Target, a restriction endonuclease from the Terrabacteria group (possibly one domain of it), residues cited without a prefix: MLNLHPQNAYQFYRAFILQSSQKKAKIYKTYGFTMQGSVSSKDWEVFAAILLNDRANSMGGADLMHYEVKSAVIGGNFEYQYHRHQGLTKLANDQAVDHIFVARNEAYTQIEVWLVPRVKLQTTFDRWLPELQKNYQTADRQRFRRSVTYSFVKTQGILLLNITAGKLAYAPTSIAPMD

Starting antibody Fv, the first reference, with heavy (H:) and light (L:) chains each numbered sequentially: VH: DVQLQESGPSLVKPSQTLSLTCSVTGDSITNRDWSWIRKFPGNRLEYMGYVDNDGDTFYNPSLKSRISITRDTSKNQYYLDLNSVTTEDTATYYCANFDLGYWGQGTLVTVSA VL: DIVLTQSPATLSVTPGNSVSLSCRASQSIRYVLHWYQQKSHESPRLLIKYANLLESGIPSRFSGSGSGTDFTLSINSVETEDFGMYFCQQSIRKNQTFGGGTKLEIK

A model of the two together, with the target as the first chain:
């Protein structure tokens, strides 16, 4: 059984993601900026840590002690980037944890939080490893980016939380593991 | 071609601070993460810590209260300070990039009264 | 801390013969293990990254294998310049650690 703390996560979301985004939206538009990137990856990491009662990973590797956290717009792709010098270490660490995928709309009023167990990602990472190794062998291939699609996450994942119109719509306090 | 060179005293008295400089040529130190490693008598290697691209640091927990790694981007140098040394800190000290693919030549520091 | 145990401590070999050096990790480090050579009065030299990736400029007689906790460095047809110390190192954690080393010496 996976224990969840949706009310605590919702309090953080409301104060630091929703209200912050609403305060920013008018001024960003006035000066010609989109809201893309206005919520930091750290805010999503903290949000996920609160929901899952996890902690930042002080030992290096994944974002949290037990999870990697990715965010994207609903229907979009979740991007993984593996740098030239430490990418293989990051890929090894990504294989050792389950992954949390936060999908949201542009206004941050609709949020989906998905869990994909690492076993469901193993085939993906097995495919990426030789591609990443080969990428270091050519001088012209310094950037390595790969994606996990939204449809893969919906098909292989477990929904942990849903926020609609800025309110909790699906907020279980426990989930049975998919396996 | 990246080259690293350690400099500093070869003899330090107990309770003093060991201070070493790593001079880097062939790249800007702001483009990479940089490490300090030491080798004790008897061939035991110890990873001491690093300073990253943003100036943030990691220190080996066994040294955390005594170690400081800093950098000066205008001189293209980074530094090791190890406080309150004892004879147990006698070692050859190396600077290296984070991936440990480029090493300085090493400098022996003896801690003795 | 992740402990790396290297064996044997000393390996005597006649040039032209092949050898294998062992590194065992106290917990899984997947493939994040690196091999270094250190000759007398020289700095360590990176040979193999990530268990099996040969560093540029290293002779092809060197190879690495293994994953998880058990790793091997192989030297096919040892040459006189290969004698010295060999270290394994893990970097899967920020607190990186080295093995105790294997001395490769002439028989």
């Amino acid at each position: 059984m996976l224990n969840l703390h949706p009310q605590n996560a919702y309090q953080f979301y409301r104060a630091f993601i929703l209200q912050s985004s609403q305060k920013k939206a008018k001024i960003y538009k006035t000066y010609g900026f989109t809201m893309q990137g206005s919520v930091s990856s750290k805010d999503w990491e903290v949000f996920a840590a609160i929901l899952l009662n996890d902690r930042a990973n002080s030992m290096g590797g994944a974002d949290l002690m037990h999870y990697e956290v990715k965010s994207a717009v609903i229907g979009g792709n979740f991007e993984y980037q593996y740098h030239r010098h430490q990418g293989l270490t990051k890929l090894a660490n990504d294989q050792a944890v389950d992954h949390i995928f936060v999908a949201r709309n542009e206004a941050y009023t609709q949020i989906e939080v998905w869990l994909v167990p690492r076993v469901k990602l193993q085939t993906t990472f097995d495919r990426w490893l030789p591609e990443l190794q080969k990428n270091y062998q050519t001088a012209d291939r310094q950037r390595f980016r790969r994606s996990v699609t939204y449809s893969f996450v919906k098909t292989q994942g477990i929904l942990l939380l849903n926020i609609t119109a800025g309110k909790l719509a699906y907020a279980p306090t426990s989930i049975a593991p998919m396996d | 071609d990246v080259q690293l060179q350690e400099s500093g005293p070869s003899l330090v008295k107990p309770s003093q601070t060991l201070s070493l400089t790593c001079s880097v040529t062939g790249d800007s130190i702001t483009n990479r993460d940089w490490s300090w490693i030491r080798k004790f008598p008897g061939n035991r290697l110890e990873y001491m810590g690093y300073v990253d691209n943003d100036g943030d640091t990691f220190y080996n927990p066994s040294l955390k209260s005594r170690i400081s790694i800093t950098r000066d981007t205008s001189k293209n140098q980074y530094y090791l300070d190890l406080n309150s040394v004892t004879t147990e800190d006698t070692a050859t000290y190396y600077c290296a990039n984070f991936d440990l693919g480029y090493w300085g030549q090493g400098t022996l520091v003896t801690v003795s009264a | 801390d992740i402990v790396l145990t290297q064996s044997p401590a000393t390996l005597s070999v006649t040039p032209g013969n092949s050898v294998s050096l062992s590194c065992r990790a106290s917990q899984s480090i997947r493939y994040v293990l690196h091999w270094y050579q250190q000759k007398s009065h020289e700095s360590p030299r990176l040979l193999i990254k990530y268990a099996n990736l040969l560093e540029s400029g290293i002779p092809s007689r060197f190879s690495g294998s293994g994953s998880g906790t058990d790793f091997t460095l192989s030297i096919n047809s040892v040459e006189t310049e290969d004698f010295g110390m060999y270290f394994c190192q893990q970097s899967i954690r920020k607190n990186q650690t080295f093995g105790g080393g294997t001395k490769l010496e002439i028989k």

All structures, and every change in binding described here, were computed, not measured.

### Mutant 1: H:Asp99

This mutant carried threonine in place of H:Asp99, in CDR-H3, and was predicted to bind about as well as the reference, which stayed unchanged. In the reference, H:Asp99 hydrogen-bonded to His85 and Gln86, two neighboring loop residues of the target. The shorter, uncharged threonine kept only a marginal contact with His85. Losing those hydrogen bonds carried no predicted cost, which suggests that they contributed little to the modelled affinity.

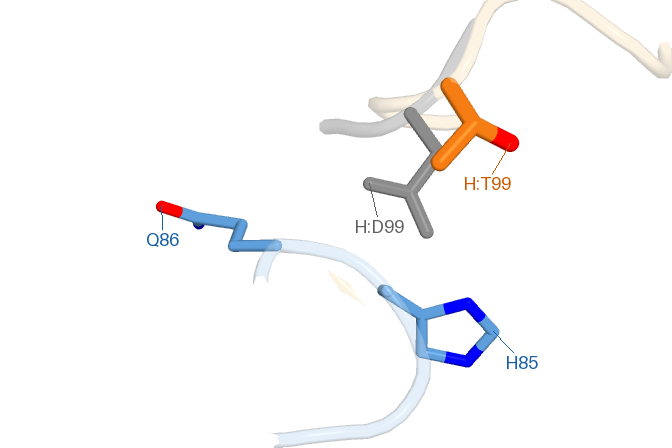
Close-up of threonine (orange) in place of H:Asp99 (gray), with the target's His85 and Gln86 in blue. Here and below, any dashes link polar atoms that lie close in one sampled model; only those that persist from model to model count as bonds in the text.

### Mutant 2: L:Tyr31 and L:Lys94

Two light-chain substitutions were combined: isoleucine in place of L:Tyr31 (CDR-L1) and leucine in place of L:Lys94 (CDR-L3). The pair was a far poorer predicted binder, and the reference was kept. L:Tyr31 had packed against Leu88, Ala92 and Leu129 on the target's helices, while its side chain hydrogen-bonded to the backbone of Leu88 and Ala92. L:Lys94 had packed on Met59 and Gly60 and paired with Met59 backbone to backbone. The mutant gave no reliable binding pose, so its new contacts cannot be read. Isoleucine is nonpolar and cannot replace the tyrosine's side-chain hydrogen bonds, a likely part of the loss, but the two substitutions were not separated.

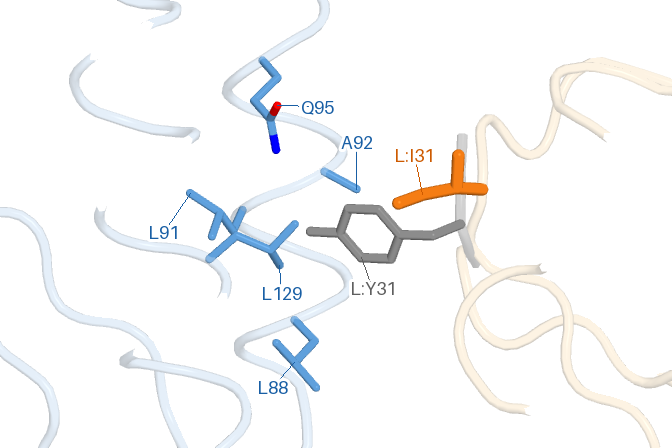
Close-up of isoleucine in place of L:Tyr31, with Leu88, Leu91, Ala92, Gln95 and Leu129 of the target.

### Mutant 3: L:Arg30, L:Tyr31, L:Ser91 and L:Ile92

Four substitutions were made together: proline in place of L:Arg30, threonine in place of L:Tyr31, threonine in place of L:Ser91 and leucine in place of L:Ile92. The combination was computed to be strongly unfavorable, and the reference stood. L:Arg30 had packed on Ala92 and Gln95 and hydrogen-bonded to Gln95; L:Tyr31 had made the contacts described above. L:Ser91 had only grazed Thr89, and the backbone of L:Ile92 had hydrogen-bonded to Asn93. Again the model placed the mutant without confidence. Threonine has a hydroxyl but no aromatic ring, so loss of the ring at position 31 may have mattered; the individual shares remain unknown.

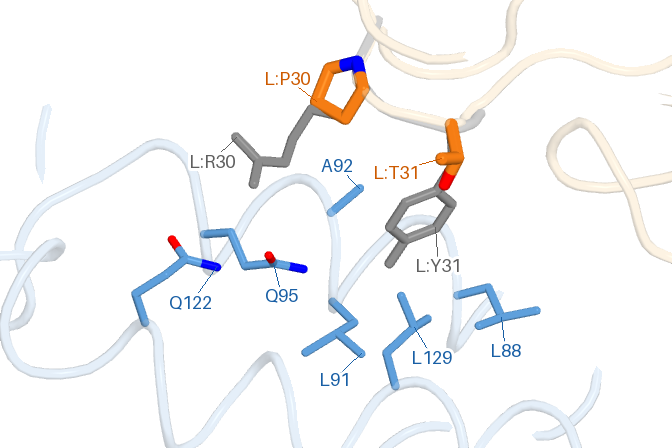
Close-up of threonine in place of L:Tyr31 and proline in place of L:Arg30, the mutant laid onto the earlier design's pose, with Leu88, Leu91, Ala92, Gln95, Gln122 and Leu129 of the target.

### Mutant 4: H:Asp99 and L:Arg30

Glutamate in place of H:Asp99 was combined with tyrosine in place of L:Arg30. This mutant was a better predicted binder and became the new reference, carrying both substitutions. H:Glu99 packed on His85, without the hydrogen bonds of the aspartate. L:Tyr30 packed on Ala92, Gln95 and also Ala96, and its side chain hydrogen-bonded to the backbone of Gln95. An aromatic ring suits a helix surface lined with small alanines, which may explain part of the gain, though the pair alone does not show which substitution was responsible.

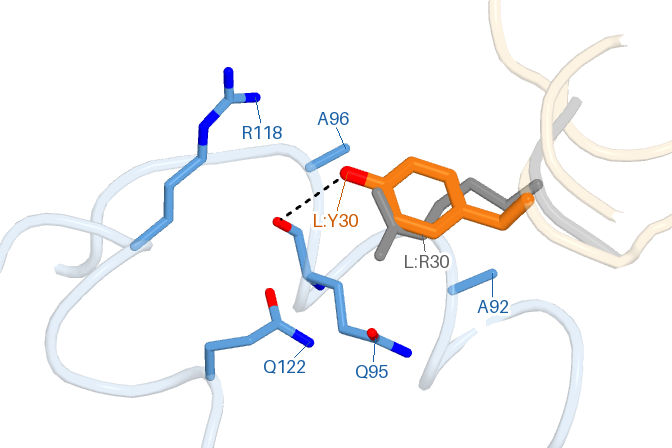
Close-up of tyrosine in place of L:Arg30, with Ala92, Gln95, Ala96, Arg118 and Gln122 of the target.

### Mutant 5: L:Tyr30 and L:Lys94

Here arginine stood in place of L:Tyr30, restoring the starting residue, and also in place of L:Lys94. Together they were a predicted loss, so the reference kept its tyrosine and lysine. L:Arg30 returned to packing on Ala92 and Gln95 with a hydrogen bond to Gln95, but gave up Ala96. L:Arg94 kept the backbone pairing with Met59 and the packing on Met59 and Gly60, and its side chain added a hydrogen bond to the backbone of Ser58. With nothing visibly lost at position 94, the missing aromatic ring at position 30 is the likelier cause, although the pair was not split.

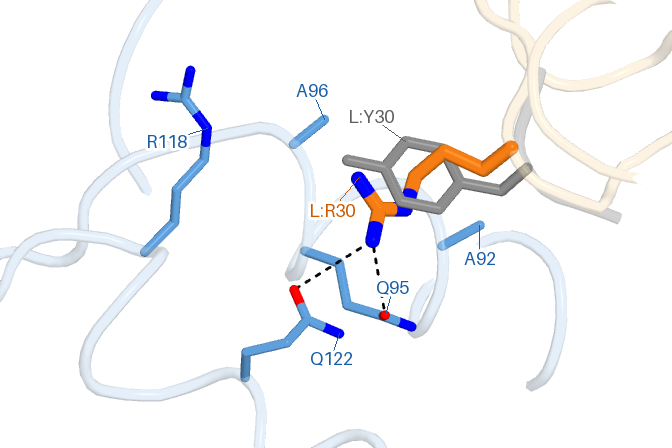
Close-up of arginine in place of L:Tyr30, with Ala92, Gln95, Ala96, Arg118 and Gln122 of the target.

### Mutant 6: H:Phe98

Leucine in place of H:Phe98, in CDR-H3, was computed to be favorable on its own, and the reference took it up. The phenylalanine had packed on Gln86, whereas the smaller leucine made no lasting contact with the target. New contacts appeared in CDR-L2 instead: L:Tyr50 and L:Leu53 packed on Tyr136, and L:Leu53 also on Gln137. The benefit therefore did not come from direct contact by the leucine, and the contacts do not establish how it arose.

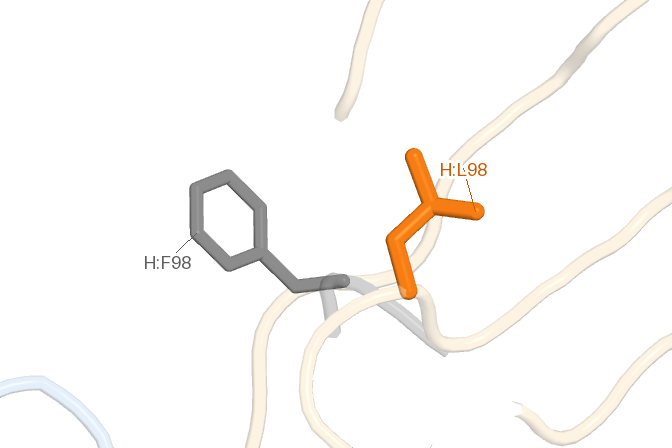
Close-up of leucine in place of H:Phe98, the old binder laid onto the new pose, with no target residue close enough to be drawn.

### Mutant 7: H:Glu99 and L:Tyr30

This mutant combined threonine in place of H:Glu99 with serine in place of L:Tyr30. It was a poorer predicted binder, and neither substitution was carried forward. H:Thr99 still packed on His85 and hydrogen-bonded to Gln86, losing only the glutamate's packing on Gln86. L:Ser30 retained just a slight touch on Ala92, in place of the tyrosine's packing on Ala92, Gln95 and Ala96 and its hydrogen bond to the Gln95 backbone. L:Leu53 also lost Gln137. Serine is probably too small to fill the tyrosine's place, but the double substitution leaves that unproven.

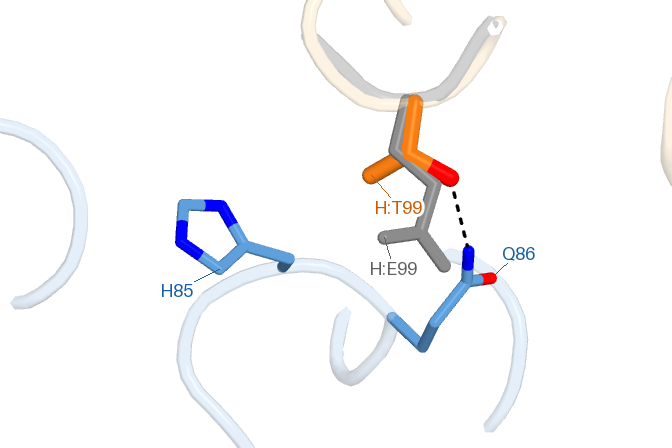
Close-up of threonine in place of H:Glu99, with His85 and Gln86 of the target.

### Mutant 8: H:Gly101, L:Ile92, L:Arg93 and L:Gln96

Four substitutions arrived together: aspartate in place of H:Gly101, phenylalanine in place of L:Ile92, aspartate in place of L:Arg93 and arginine in place of L:Gln96. The set was a predicted gain, and all four entered the reference. L:Phe92 packed on Ala92 and Ala96, with its backbone hydrogen-bonded to Asn93, where the isoleucine had made only light contacts. L:Asp93 lost most of the arginine's packing on Met59, L:Arg96 merely brushed Gln86, and H:Asp101 did not reach the target. Elsewhere, H:Phe58 packed on Met59 and L:Tyr30 hydrogen-bonded to Arg118, while L:Tyr50 and L:Leu53 left Tyr136. The larger aromatic surface at position 92 offers a plausible reason, but no single substitution can be credited.

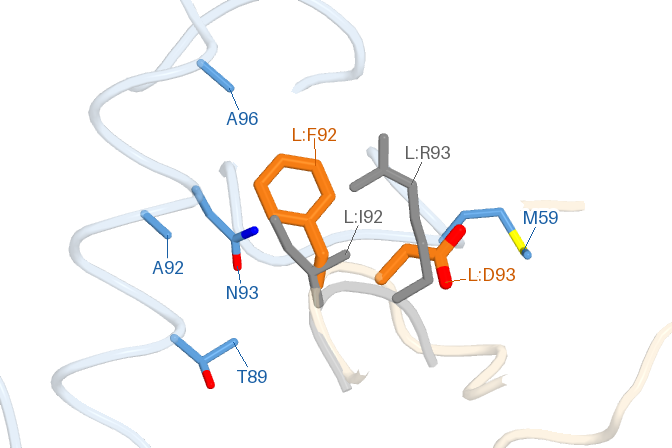
Close-up of phenylalanine in place of L:Ile92 and aspartate in place of L:Arg93, with Met59, Thr89, Ala92, Asn93 and Ala96 of the target.

### Mutant 9: H:Arg32

Asparagine in place of H:Arg32, in CDR-H1, was computed to be neutral, and the reference kept its arginine. That arginine had only skimmed His85, and the shorter asparagine made no stable contact at all. So little was lost that an unchanged prediction is unsurprising.

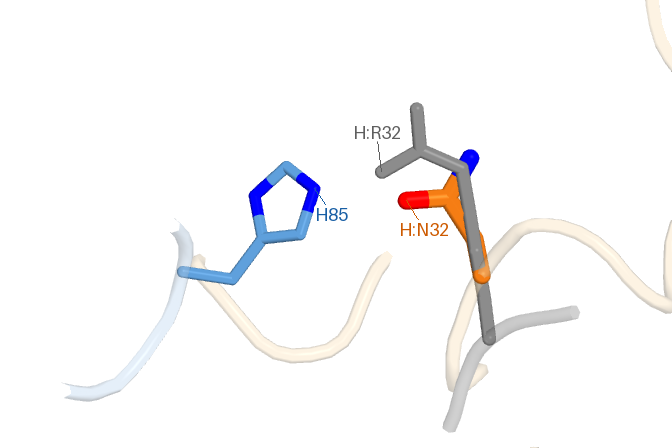
Close-up of asparagine in place of H:Arg32, with His85 of the target.

### Mutant 10: H:Arg32

Leucine in place of the same H:Arg32 also left predicted binding essentially unchanged, and it was not adopted. This time contacts increased: H:Leu32 packed on His85, and H:Glu99 gained a hydrogen bond to that histidine. Neither addition brought a predicted benefit, and the contacts do not explain why.

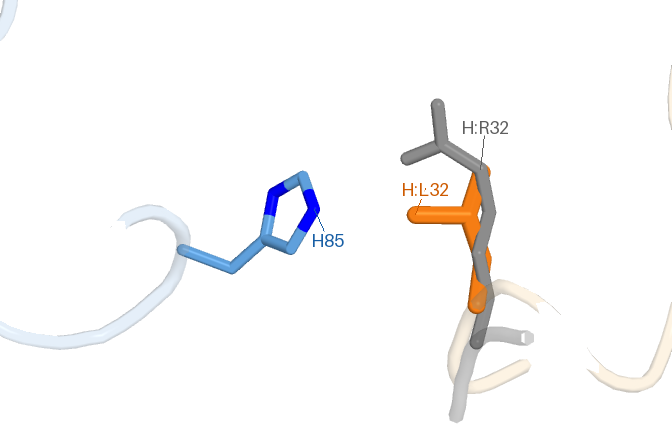
Close-up of leucine in place of H:Arg32, with His85 of the target.

### Mutant 11: H:Glu99

Aspartate in place of H:Glu99, the starting residue restored, made no appreciable difference to predicted binding; the reference retained glutamate. Glutamate had packed on His85 and hydrogen-bonded to Gln86, whereas aspartate hydrogen-bonded to both. The two acids share the same charge and seem interchangeable here. This hints that the gain of mutant 4 came mainly from L:Tyr30, although the surrounding design had since changed.

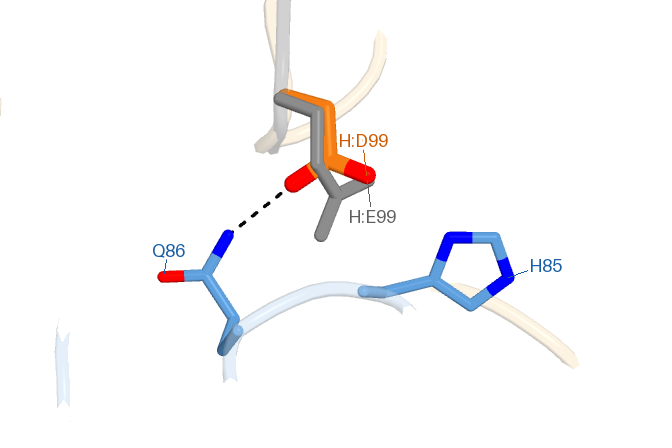
Close-up of aspartate in place of H:Glu99, with His85 and Gln86 of the target.

### Mutant 12: L:Asn95

Leucine in place of L:Asn95, in CDR-L3, was predicted to be neither better nor worse, and the asparagine stayed. Both side chains made only a faint contact with Met59. Exchanging a polar group for a nonpolar one probably matters little at such a peripheral position.

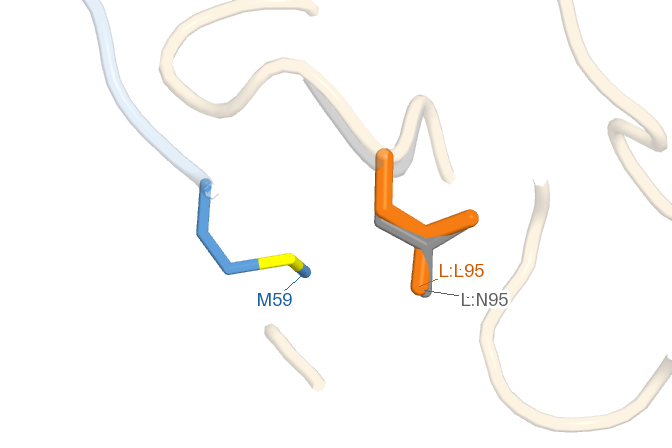
Close-up of leucine in place of L:Asn95, with Met59 of the target.

### Mutant 13: H:Glu99, L:Tyr30, L:Val32 and L:Tyr50

Glycine in place of H:Glu99, aspartate in place of L:Tyr30, proline in place of L:Val32 and valine in place of L:Tyr50 were combined. The result was a large predicted loss, leaving the reference as it was. In addition to the contacts of H:Glu99 and L:Tyr30, the reference had L:Val32 packed on Thr89, and L:Tyr50 packed on Leu88 and Thr89 with a hydrogen bond to Thr89. No trustworthy pose emerged for the mutant. Removing two aromatic rings at once probably contributed, but the four effects cannot be separated.

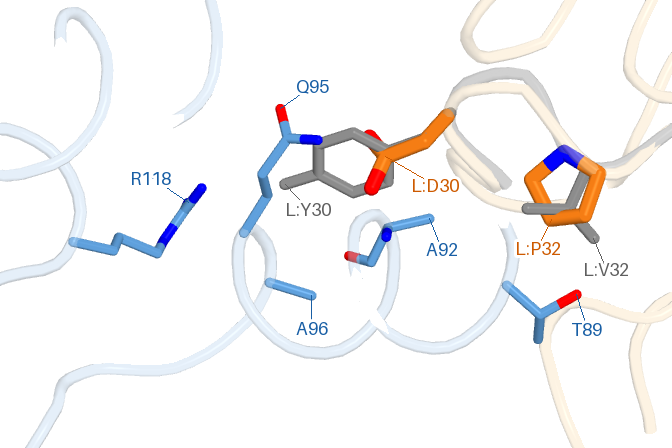
Close-up of aspartate in place of L:Tyr30 and proline in place of L:Val32, the mutant laid onto the earlier design's pose, with Thr89, Ala92, Gln95, Ala96 and Arg118 of the target.

### Mutant 14: L:Tyr30 and L:Phe92

With glycine in place of L:Tyr30 and methionine in place of L:Phe92, the mutant was a poorer predicted binder, and the reference kept both aromatic residues. L:Gly30 made no steady contact, forfeiting the packing on Ala92, Gln95 and Ala96 and the hydrogen bonds to the Gln95 backbone and Arg118. L:Met92 still packed on Ala92 but lost Ala96 and the backbone hydrogen bond to Asn93. Glycine has no side chain to replace the tyrosine's contacts, a probable factor, though the share due to methionine is unknown.

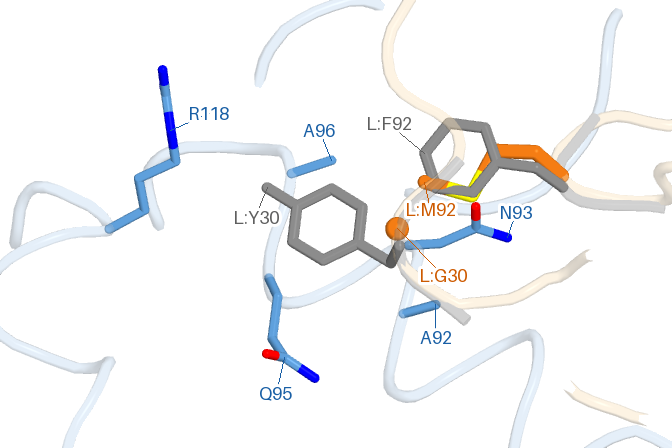
Close-up of methionine in place of L:Phe92 and glycine in place of L:Tyr30, with Ala92, Asn93, Gln95, Ala96 and Arg118 of the target.

### Mutant 15: L:Tyr31

Glutamate in place of L:Tyr31, tested alone, was computed to be highly unfavorable, and the reference was retained. The tyrosine's packing on Leu88 and Ala92 disappeared, as did its side-chain hydrogen bonds to their backbone; only a weak touch on Leu129 survived. L:Tyr30 also lost its hydrogen bond to Arg118. A charged side chain without a ring is probably a poor match for this largely nonpolar patch.

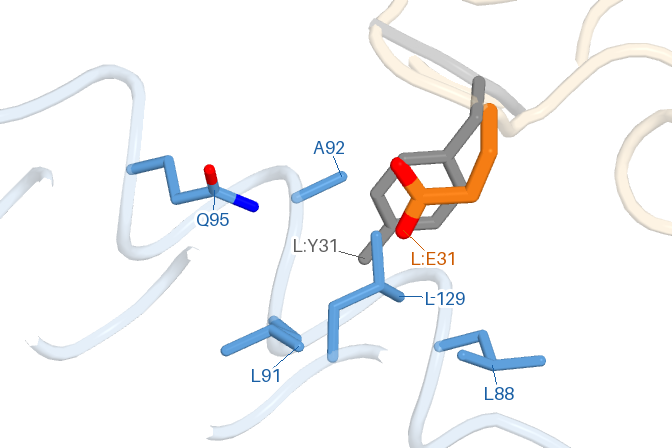
Close-up of glutamate in place of L:Tyr31, with Leu88, Leu91, Ala92, Gln95 and Leu129 of the target.

### Final design

The best design was the reference established by mutant 8, a far better predicted binder than the starting antibody. It carried H:Leu98, H:Glu99, H:Asp101, L:Tyr30, L:Phe92, L:Asp93 and L:Arg96.

Final antibody Fv, heavy and light chains: VH: DVQLQESGPSLVKPSQTLSLTCSVTGDSITNRDWSWIRKFPGNRLEYMGYVDNDGDTFYNPSLKSRISITRDTSKNQYYLDLNSVTTEDTATYYCANLELDYWGQGTLVTVSA VL: DIVLTQSPATLSVTPGNSVSLSCRASQSIYYVLHWYQQKSHESPRLLIKYANLLESGIPSRFSGSGSGTDFTLSINSVETEDFGMYFCQQSFDKNRTFGGGTKLEIK

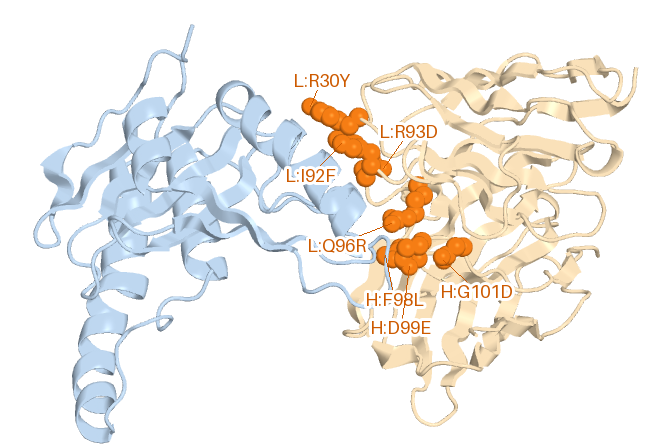
The whole final complex, with the target in pale blue, the binder in pale orange and the side chains that differ from the start as orange spheres.

### What this target wants from a binder

The predictions favored a light chain that laid aromatic side chains on the helix surface around Leu88, Ala92, Gln95 and Ala96. L:Tyr31 had the clearest support: glutamate alone brought a large predicted loss, and isoleucine and threonine failed within combinations. This position called for a ring plus a side chain able to hydrogen-bond to the target's backbone.

Tyrosine was also favored at L:30. Arginine, serine, glycine and aspartate all appeared in poorer mutants, though always alongside other substitutions. Phenylalanine was the best-supported choice at L:92, with the same reservation. L:Tyr50 and L:Val32 held Thr89 and are best kept, although their replacements were tested only together. L:Lys94 contacted the Ser58–Met59 loop; leucine and arginine there occurred only in poorer pairs, so its own importance is unsettled.

The heavy chain was more tolerant. At H:99, aspartate and glutamate were equivalent when compared directly, and threonine matched aspartate in the starting design. H:32 and L:95 accepted polar or nonpolar residues without predicted change. At H:98, leucine was favored over phenylalanine for reasons the contacts do not reveal.

The predictions advise against placing a charged or ringless side chain at L:31, and against trimming L:30 to a small residue. They also caution against counting contacts around His85 as gains in themselves.